The target is the putative 2-hydroxyacid dehydrogenase C1773.17c from Schizosaccharomyces pombe: MKQSRTKRVLAIGELKFATNTLKRLSEKYHFEFIVPDPHDRSKTIEKIHEAASKSTFDACFWLFRNAAISPFTEEMLGPLLPTCKLFVTGAAGYNNVDVDWATRNGVYVANTPNGPTEGTANMNLMLFMCTLRGAREAEQSLRLGKWRQNLSLTDDPYGKRVGIIGMGAIGKSFAQKILPLGCEIVYHNRNRLEAEEEKRLGASFVSFDELLSSSDVISINCPLTPATHDLISTKEFEKMKDGVYIINTARGAIINEDAFIKAIKSGKVARAGLDVFLNEPTPNKFWLECDKVTIQPHCGVYTNFTVAKTEECVLASIETFLDTGIPTNPVNGPFGMNGC

The starting design is a 94-residue minibinder: SDDTEGENVDAYTDDERFARIQEAMFSIYQLIFDYKASGNKGAARLKRRLLRNLRRMDRLAKKIKDPEIKKKGKRLYRYGIAAVARQFQYIADN

Here is the predicted structure of the unmutated complex.
Amino acid sequence: MKQSRTKRVLAIGELKFATNTLKRLSEKYHFEFIVPDPHDRSKTIEKIHEAASKSTFDACFWLFRNAAISPFTEEMLGPLLPTCKLFVTGAAGYNNVDVDWATRNGVYVANTPNGPTEGTANMNLMLFMCTLRGAREAEQSLRLGKWRQNLSLTDDPYGKRVGIIGMGAIGKSFAQKILPLGCEIVYHNRNRLEAEEEKRLGASFVSFDELLSSSDVISINCPLTPATHDLISTKEFEKMKDGVYIINTARGAIINEDAFIKAIKSGKVARAGLDVFLNEPTPNKFWLECDKVTIQPHCGVYTNFTVAKTEECVLASIETFLDTGIPTNPVNGPFGMNGC
Amino acid sequence: SDDTEGENVDAYTDDERFARIQEAMFSIYQLIFDYKASGNKGAARLKRRLLRNLRRMDRLAKKIKDPEIKKKGKRLYRYGIAAVARQFQYIADN
Repeated sequence: MKQSRTKRVLAIGELKFATNTLKRLSEKYHFEFIVPDPHDRSKTIEKIHEAASKSTFDACFWLFRNAAISPFTEEMLGPLLPTCKLFVTGAAGYNNVDVDWATRNGVYVANTPNGPTEGTANMNLMLFMCTLRGAREAEQSLRLGKWRQNLSLTDDPYGKRVGIIGMGAIGKSFAQKILPLGCEIVYHNRNRLEAEEEKRLGASFVSFDELLSSSDVISINCPLTPATHDLISTKEFEKMKDGVYIINTARGAIINEDAFIKAIKSGKVARAGLDVFLNEPTPNKFWLECDKVTIQPHCGVYTNFTVAKTEECVLASIETFLDTGIPTNPVNGPFGMNGC
Repeated sequence: SDDTEGENVDAYTDDERFARIQEAMFSIYQLIFDYKASGNKGAARLKRRLLRNLRRMDRLAKKIKDPEIKKKGKRLYRYGIAAVARQFQYIADN
């Protein structure tokens, strides 16, 4: 090569929705697909290594599916080098990708940050309503033959103050979805939004302490960072209204687990809705047994729309990299004009 | 005609125009990563520099004559717009 006329892409996982885009790209590039082993990372590694022994690849992507294929490391991906210059993860998060290793080797890593917004915001809305309406308790009561025995009256969203911690893409989408329900929306960010954006969302900026003390519902939508690890702990629960509702679709480690469990047991937190947990995929047994908590297995992004959008974003990054040497949404680099 | 900032995009070949679009996109990502590495310092300056790079890409892409090179240049410009929009959102969120 100079490069071969037919650039080659290794796909870990199968495309469900972007079949027309794949067909178009396959007129110009060669795609080879590996089906990862759903339970055995070592078998997936063997498949990748076998493919790399038979062919070279210019780029590689994967679609997020299950924990069995994580992490994405030199052990798994190393045989794709030196010809592979791009890894695209079909997820917004990339904490399970060894970006430092890729960077040392001049290999781009790109994510798909736009894919999860609506799926996760809709999960946040579902957990919000289930938490307010005690859906966990009511369904369990019916399944046990108890009908409405021991069920209490529940809350409607109208007139509730909802405090959103982290008004990013997901927080904003959630705010837009609950505004028509008659909720009063307050938020806290590191930086206040522009006034026009606040007006569009019907949301008011407040201090962190004001959010805690005045909210009927608190929704966690901020990223996990060293600054947000254990952001909500004993002191923060003490500042909250008695009987507060908590929604978390962000990361489990943002809330101190022991403090959270104590707050639920004391009634400080009346109910919670959780799609995320500290020790995924093996959450604390308390969460599995508590009838005041609606739980989901970190599946906010498990929708047809979200998967379709993620597939198109992955293929767009692949196409742009192969055509121009620069992927969409790189999380590292830039590296010289190596991909041209 | 002469462009702002002293660059005459009319004087370039299409290959040179495309290479400079790549440089501008490279600069966009360099600016974004330097900003994050600095602990998110200097947001106003970052926004101005990102927009300057987008304007450069737009001027260059408009002058490309070869249809296949122009298609590639316009694609990079489109993704440059998306990258800058995401960075403005990142600044707002952090």

The site lies mainly near the target's C-terminus, where a helix bearing Glu319, Thr320, Asp323 and Thr324 leads into a loop rich in nonpolar residues, from Ile326 to Met337. The binder faces it with its second and fourth helices. All structures and changes in binding here are computed, not measured. Each variant is compared with the reference, the best design so far.

The binder's Lys71, in the fourth helix, has no steady contact with the target. Assuming the K71R variant were built, would it outbind the starting design? Most likely, yes, by a wide predicted margin, and it becomes the reference. Arg71 sits near the target's Lys28, a like charge, which does not explain the gain. The benefit may be indirect: although a few contacts are lost, binder Glu68 now forms a salt bridge with that lysine, and binder Phe26 reaches target Ile326 and Met337.

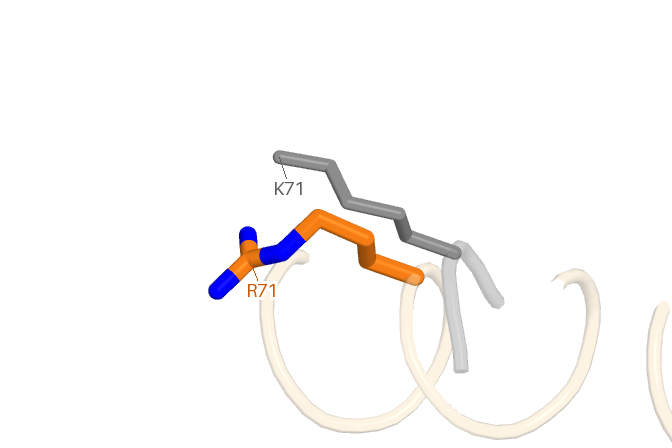
K71R is shown with the old side chain gray and the new one orange; target residues, blue in close-ups, are too distant to be drawn here. Here and below, any dashes link polar atoms that lie close in one sampled model; the discussion ignores those that don't recur across predictions.

Ala19, in the binder's second helix, also lacks a steady partner. Is this binder improved by A19V? It appears not; predicted binding worsens. Val19 only grazes the target's Met337. Valine branches close to the backbone and suits helices less well than alanine, which may be the cost.

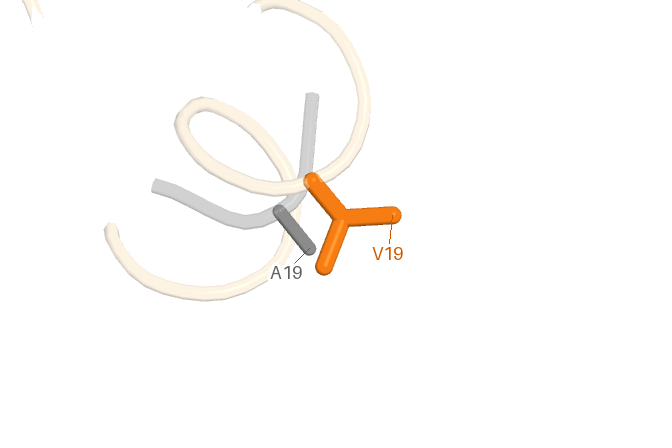
A19V is shown, with no target residue near enough to draw.

The binder's fourth-helix Arg75 forms a salt bridge with target Glu319 and hydrogen bonds with Thr320 and the backbone of Ala316. Is R75A a neutral change as far as binding goes? No, it is predicted to be highly detrimental. Ala75 holds none of these contacts, the binder shifts, and its Phe26 and Leu76 leave target Ile326. The long, charged side chain probably anchors the binder to this acidic helix.

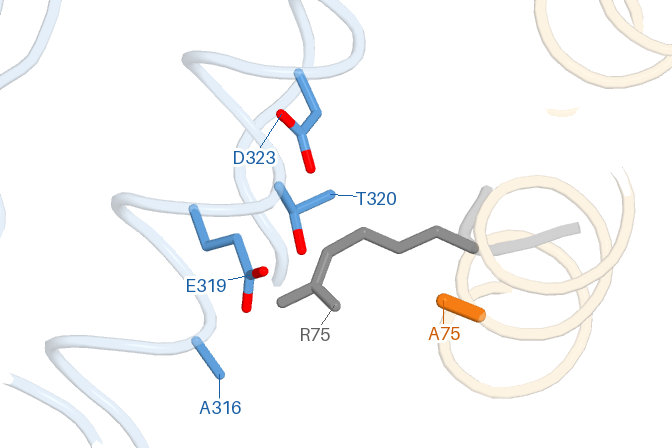
R75A is shown with target Ala316, Glu319, Thr320 and Asp323.

The binder's Gln30 (second helix) rests on target Pro334, and its Tyr79 (fourth helix) on target Thr328. Would you say Q30R+Y79R pushes affinity up or down? Far down, in the prediction. The variant cannot be placed reliably on the target. Two new charges may suit these uncharged surfaces poorly, but neither mutation can be blamed alone.

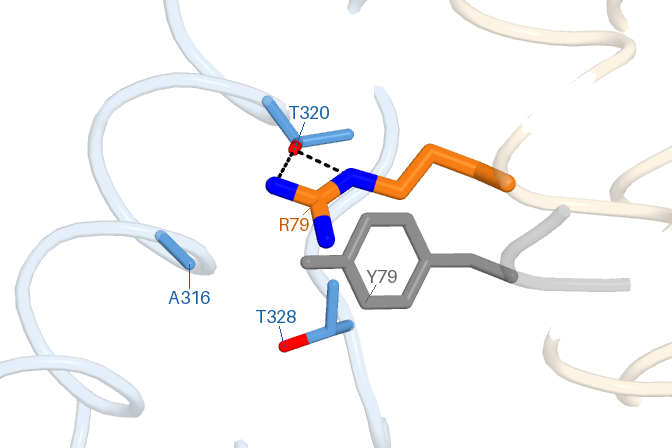
Y79R is shown with target Ala316, Thr320 and Thr328.

The binder's Phe33 (second helix) lies along the target loop from Val331 to Pro334, while its Lys72 (fourth helix) leans on target Asp323. So if we introduce F33Y+K72E, does binding go down? Yes, it is predicted to drop sharply, and no dependable bound arrangement emerges. Glutamate may repel the aspartate, the added hydroxyl may fit the loop badly, or both.

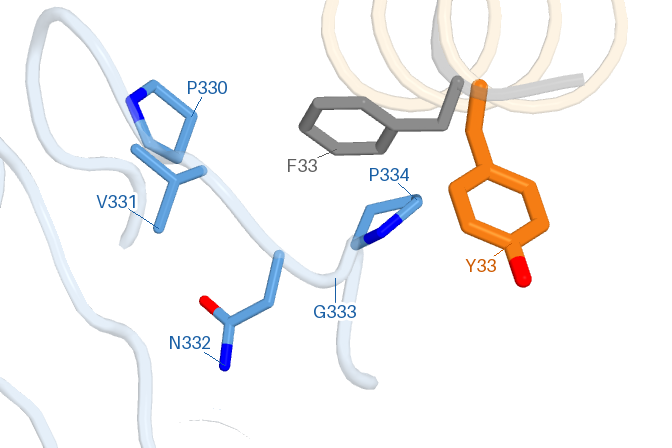
F33Y, laid onto the reference's pose, is shown with target Pro330 through Pro334.

The binder's Tyr79 still rests against target Thr328. Will the target be bound less tightly after Y79V? No, more tightly, according to the prediction, and this variant becomes the reference. Val79 keeps the same contact. Binder Arg75 trades its hydrogen bonds for a salt bridge with target Asp323, and binder Tyr29 gains a hydrogen bond to the backbone of target Pro327. A compact nonpolar side chain may let its neighbours settle better.

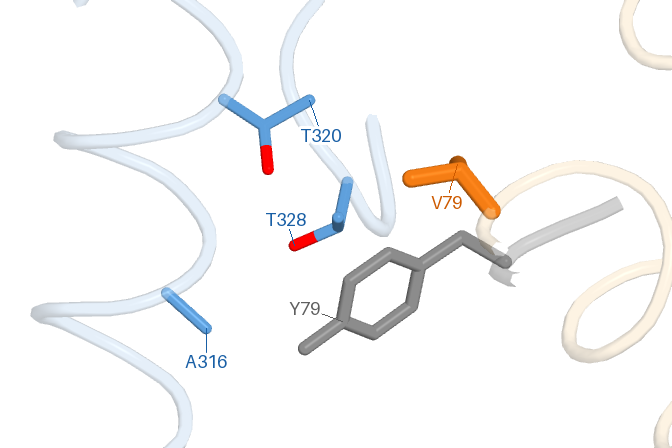
Y79V is shown with target Ala316, Thr320 and Thr328.

In the binder's fourth helix, Arg71 now pairs with target Asp323 while staying near Lys28, and Arg86 hydrogen-bonds to target Asn329. If R71E+R86K were built, would it beat the reference? Probably not; they are predicted to be about even. Glu71 has no steady partner, and Lys86 only brushes target Pro113 and Asn329. Unless the mutations offset each other, neither arginine's contacts seem essential.

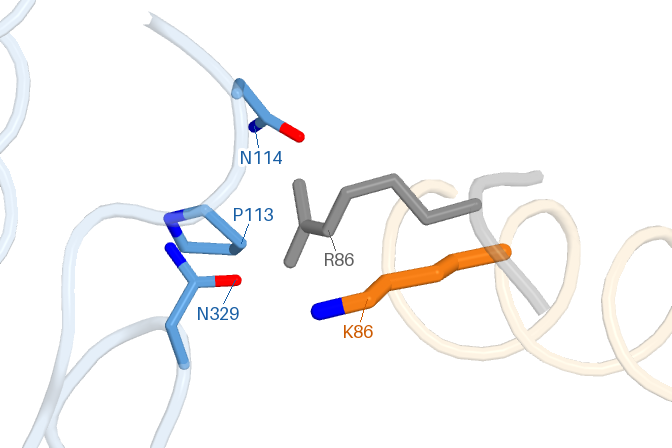
R86K is shown with target Pro113, Asn114 and Asn329.

The binder's Arg75 now bridges to both Glu319 and Asp323 of the target and lies against Thr320. Is the binder improved by R75Y? It appears not; modelled binding worsens greatly. Tyr75 touches and hydrogen-bonds to the threonine, but both salt bridges are gone. Since alanine also fares badly, positive charge seems to matter here more than bulk.

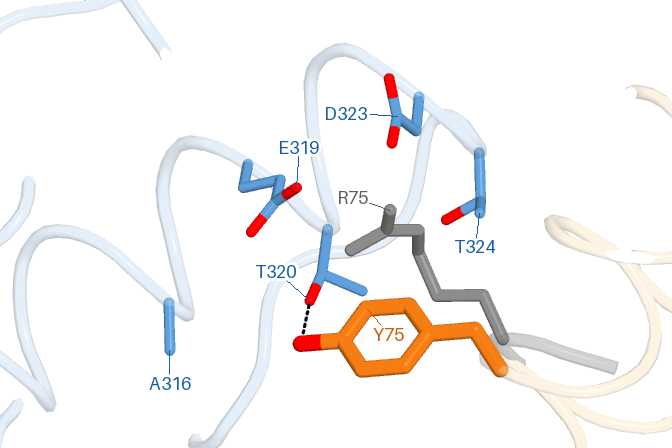
R75Y is shown with target Ala316, Glu319, Thr320, Asp323 and Thr324.

Asn94, at the binder's C-terminus, hydrogen-bonds through its backbone to target Asn191. Is N94S neutral for binding? Yes, roughly neutral as computed, so the reference stays. Ser94 makes only glancing contact with target Arg190 and Asn191, suggesting that this tip contributes little.

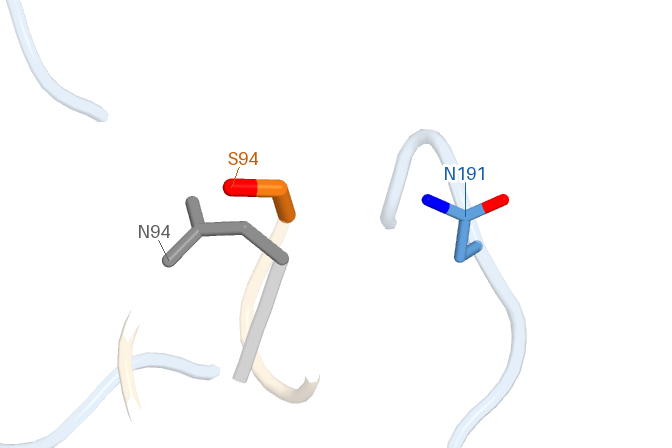
N94S is shown with target Asn191.

Along the binder's fourth helix, Lys72 lies against target Asp323 and Gln89 just reaches target Lys172. In your opinion, does K72G+Q89M move affinity up or down? Down, the prediction says. Gly72 only skims target Thr324, Met89 finds no steady partner, and binder Arg71 loses its salt bridge. Glycine may loosen the helix while removing a useful charge, though its effect is not isolated.

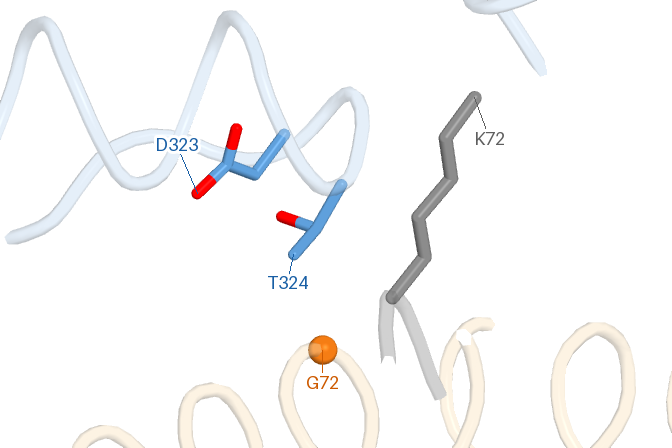
K72G is shown with target Asp323 and Thr324.

The binder's Phe18 (second helix) covers target Thr324, and its Glu68 (fourth helix) sits near the like charge of target Asp323. So if we introduce F18G+E68K, does binding go down? Yes, predicted binding falls steeply. Neither new residue keeps a steady contact, and binder Gln22 slips off target Ile326. Swapping a large ring for flexible glycine is a plausible cause, but the charge reversal could contribute.

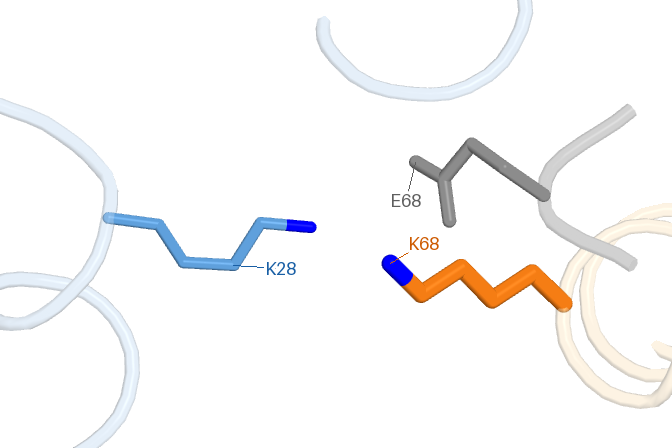
E68K is shown with target Lys28.

The binder's second-helix Tyr29 sits against target Ile326 and Pro330 and hydrogen-bonds to the backbone of Pro327. Will the target be held less tightly after Y29F? Yes, less tightly, as modelled. Phe29 keeps both ring contacts but cannot make the hydrogen bond, and binder Arg86 loses its bond to target Asn329. The hydroxyl probably helps fix the binder against the loop.

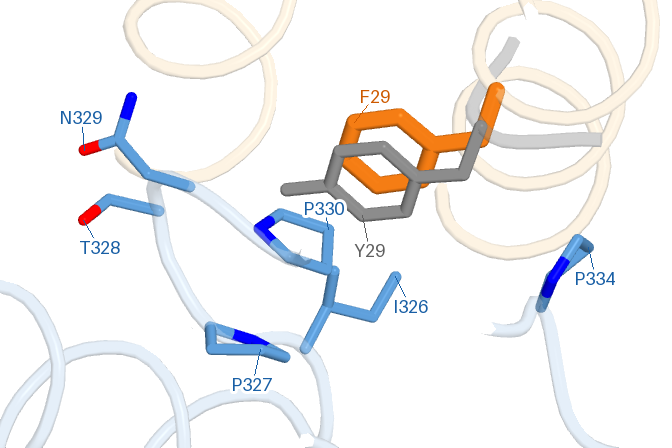
Y29F is shown with target Ile326 through Pro330, and Pro334.

The binder's Glu68 remains close to the target's negatively charged Asp323. Assuming E68D were built, would it bind better than the reference? Probably not; they are expected to be about even. The shorter Asp68 has no steady contact, so any repulsion it relieves is presumably minor.

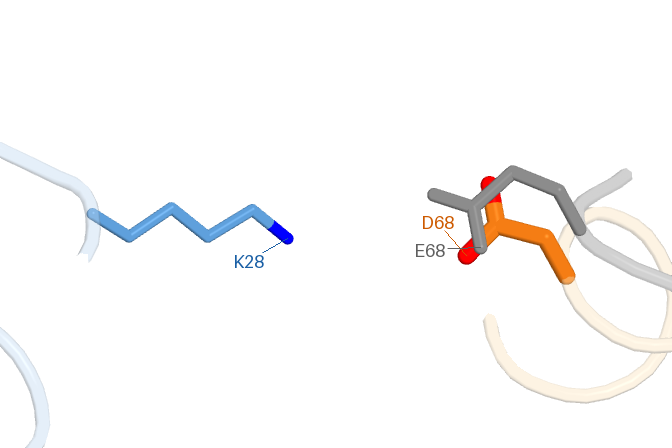
E68D is shown with target Lys28.

The binder's Ala19 now lightly touches target Met337. Does A19M improve the binder? It appears not; predicted binding hardly changes. Met19 finds no lasting partner. Methionine is large but comfortable in helices, which fits the idea that valine's trouble is shape rather than size.

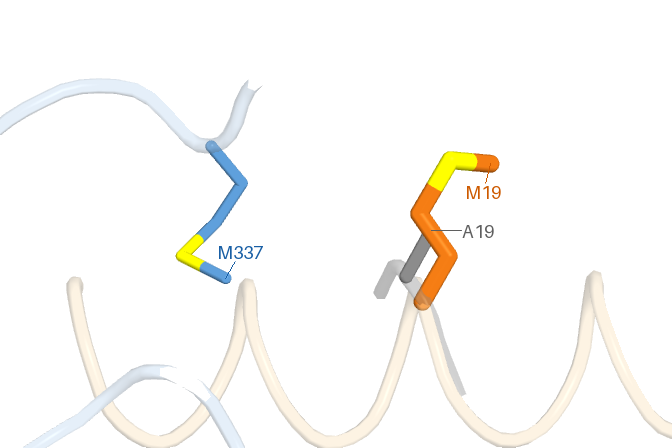
A19M is shown with target Met337.

The binder's Phe33 spans the target loop from Pro330 to Gly333. Is F33M a neutral change for binding? No, it is computed to be detrimental. Met33 keeps target Val331 and Asn332 but loses Pro330 and Gly333. A flat phenyl ring probably covers this stretch better than a thin, flexible chain.

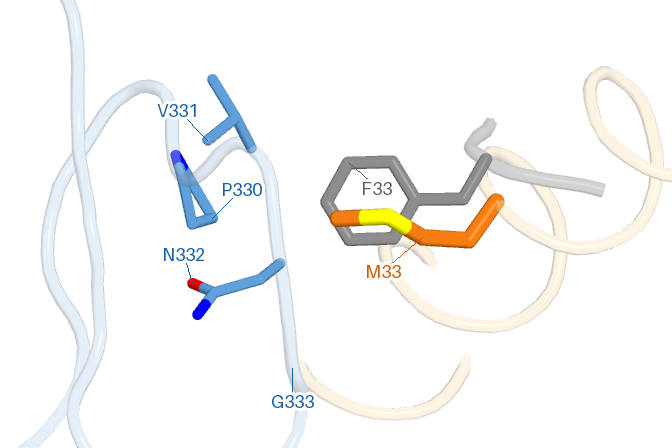
F33M is shown with target Pro330 through Gly333.

The binder's Phe26 (second helix) nestles among target Ile326, Pro334 and Met337, while its Leu46 (third helix) has no steady target contact. Which way do you think F26L+L46A pushes affinity? Up, in the prediction, and both mutations are carried forward. Leu26 keeps the same partners and Ala46 gains none, so the contacts do not explain the improvement. Leucine may fit this nonpolar patch more easily, but neither mutation is tested alone.

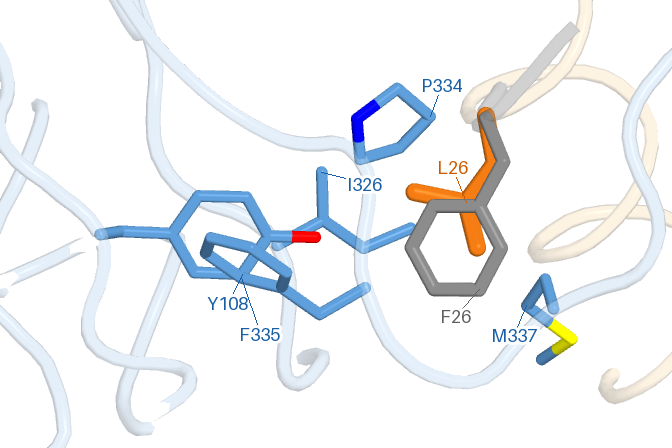
F26L is shown with target Tyr108, Ile326, Pro334, Phe335 and Met337.

Asp15, early in the binder's second helix, makes faint contact with target Met1. So if we introduce D15L, does binding go down? Yes, it is predicted to drop greatly, and the binder's placement becomes uncertain. So slight a contact cannot explain this. Aspartate often stabilizes the beginning of a helix, so it may support the binder's own fold.

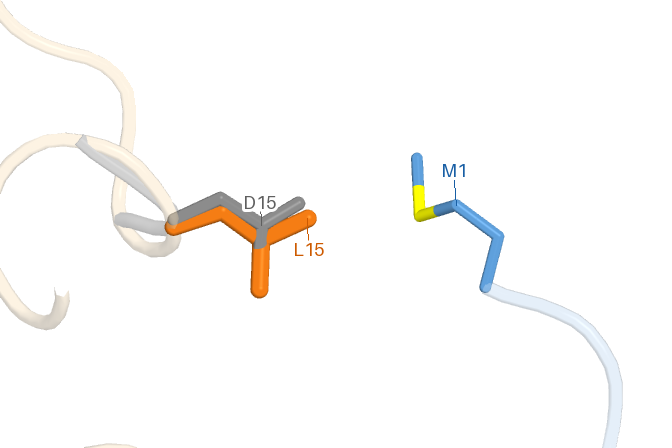
D15L, laid onto the reference's pose, is shown with target Met1.

The best design overall carries F26L+L46A+K71R+Y79V, has a confidently modelled interface, and is predicted to bind far better than the start: SDDTEGENVDAYTDDERFARIQEAMLSIYQLIFDYKASGNKGAARAKRRLLRNLRRMDRLAKKIKDPEIKRKGKRLYRVGIAAVARQFQYIADN

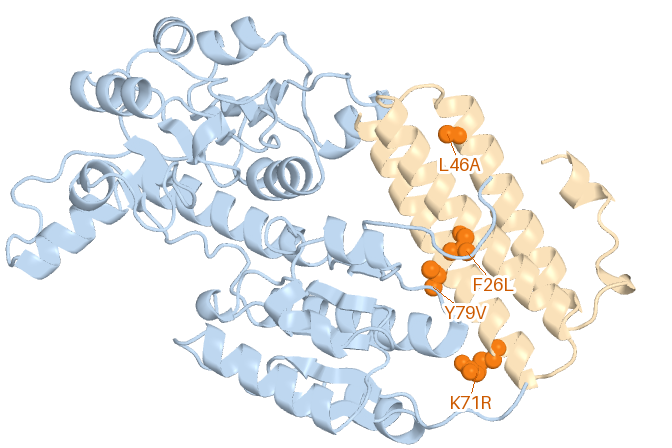
The final complex is shown with the target pale blue, the binder pale orange, and side chains that differ from the start as orange spheres.

The predictions favor a binder that meets the target's acidic helix with positive charge and its adjoining loop with mostly nonpolar side chains. On the binder's fourth helix, that means arginine at 75 to pair with target Glu319 and Asp323, and a compact valine at 79 against target Thr328. Arginine is favored over lysine at 71, for unclear reasons. On the second helix, they favor tyrosine at 29 for its ring and hydrogen bond, phenylalanine at 33 to cover the loop, and leucine at 26 when paired with third-helix Ala46.

They disfavor removing the binder's charge at 75, hydroxyl at 29 or ring at 33, and placing leucine at 15 or valine at 19. The binder's Phe18, Gln30 and Lys72 are best kept too, though that evidence comes only from paired mutations.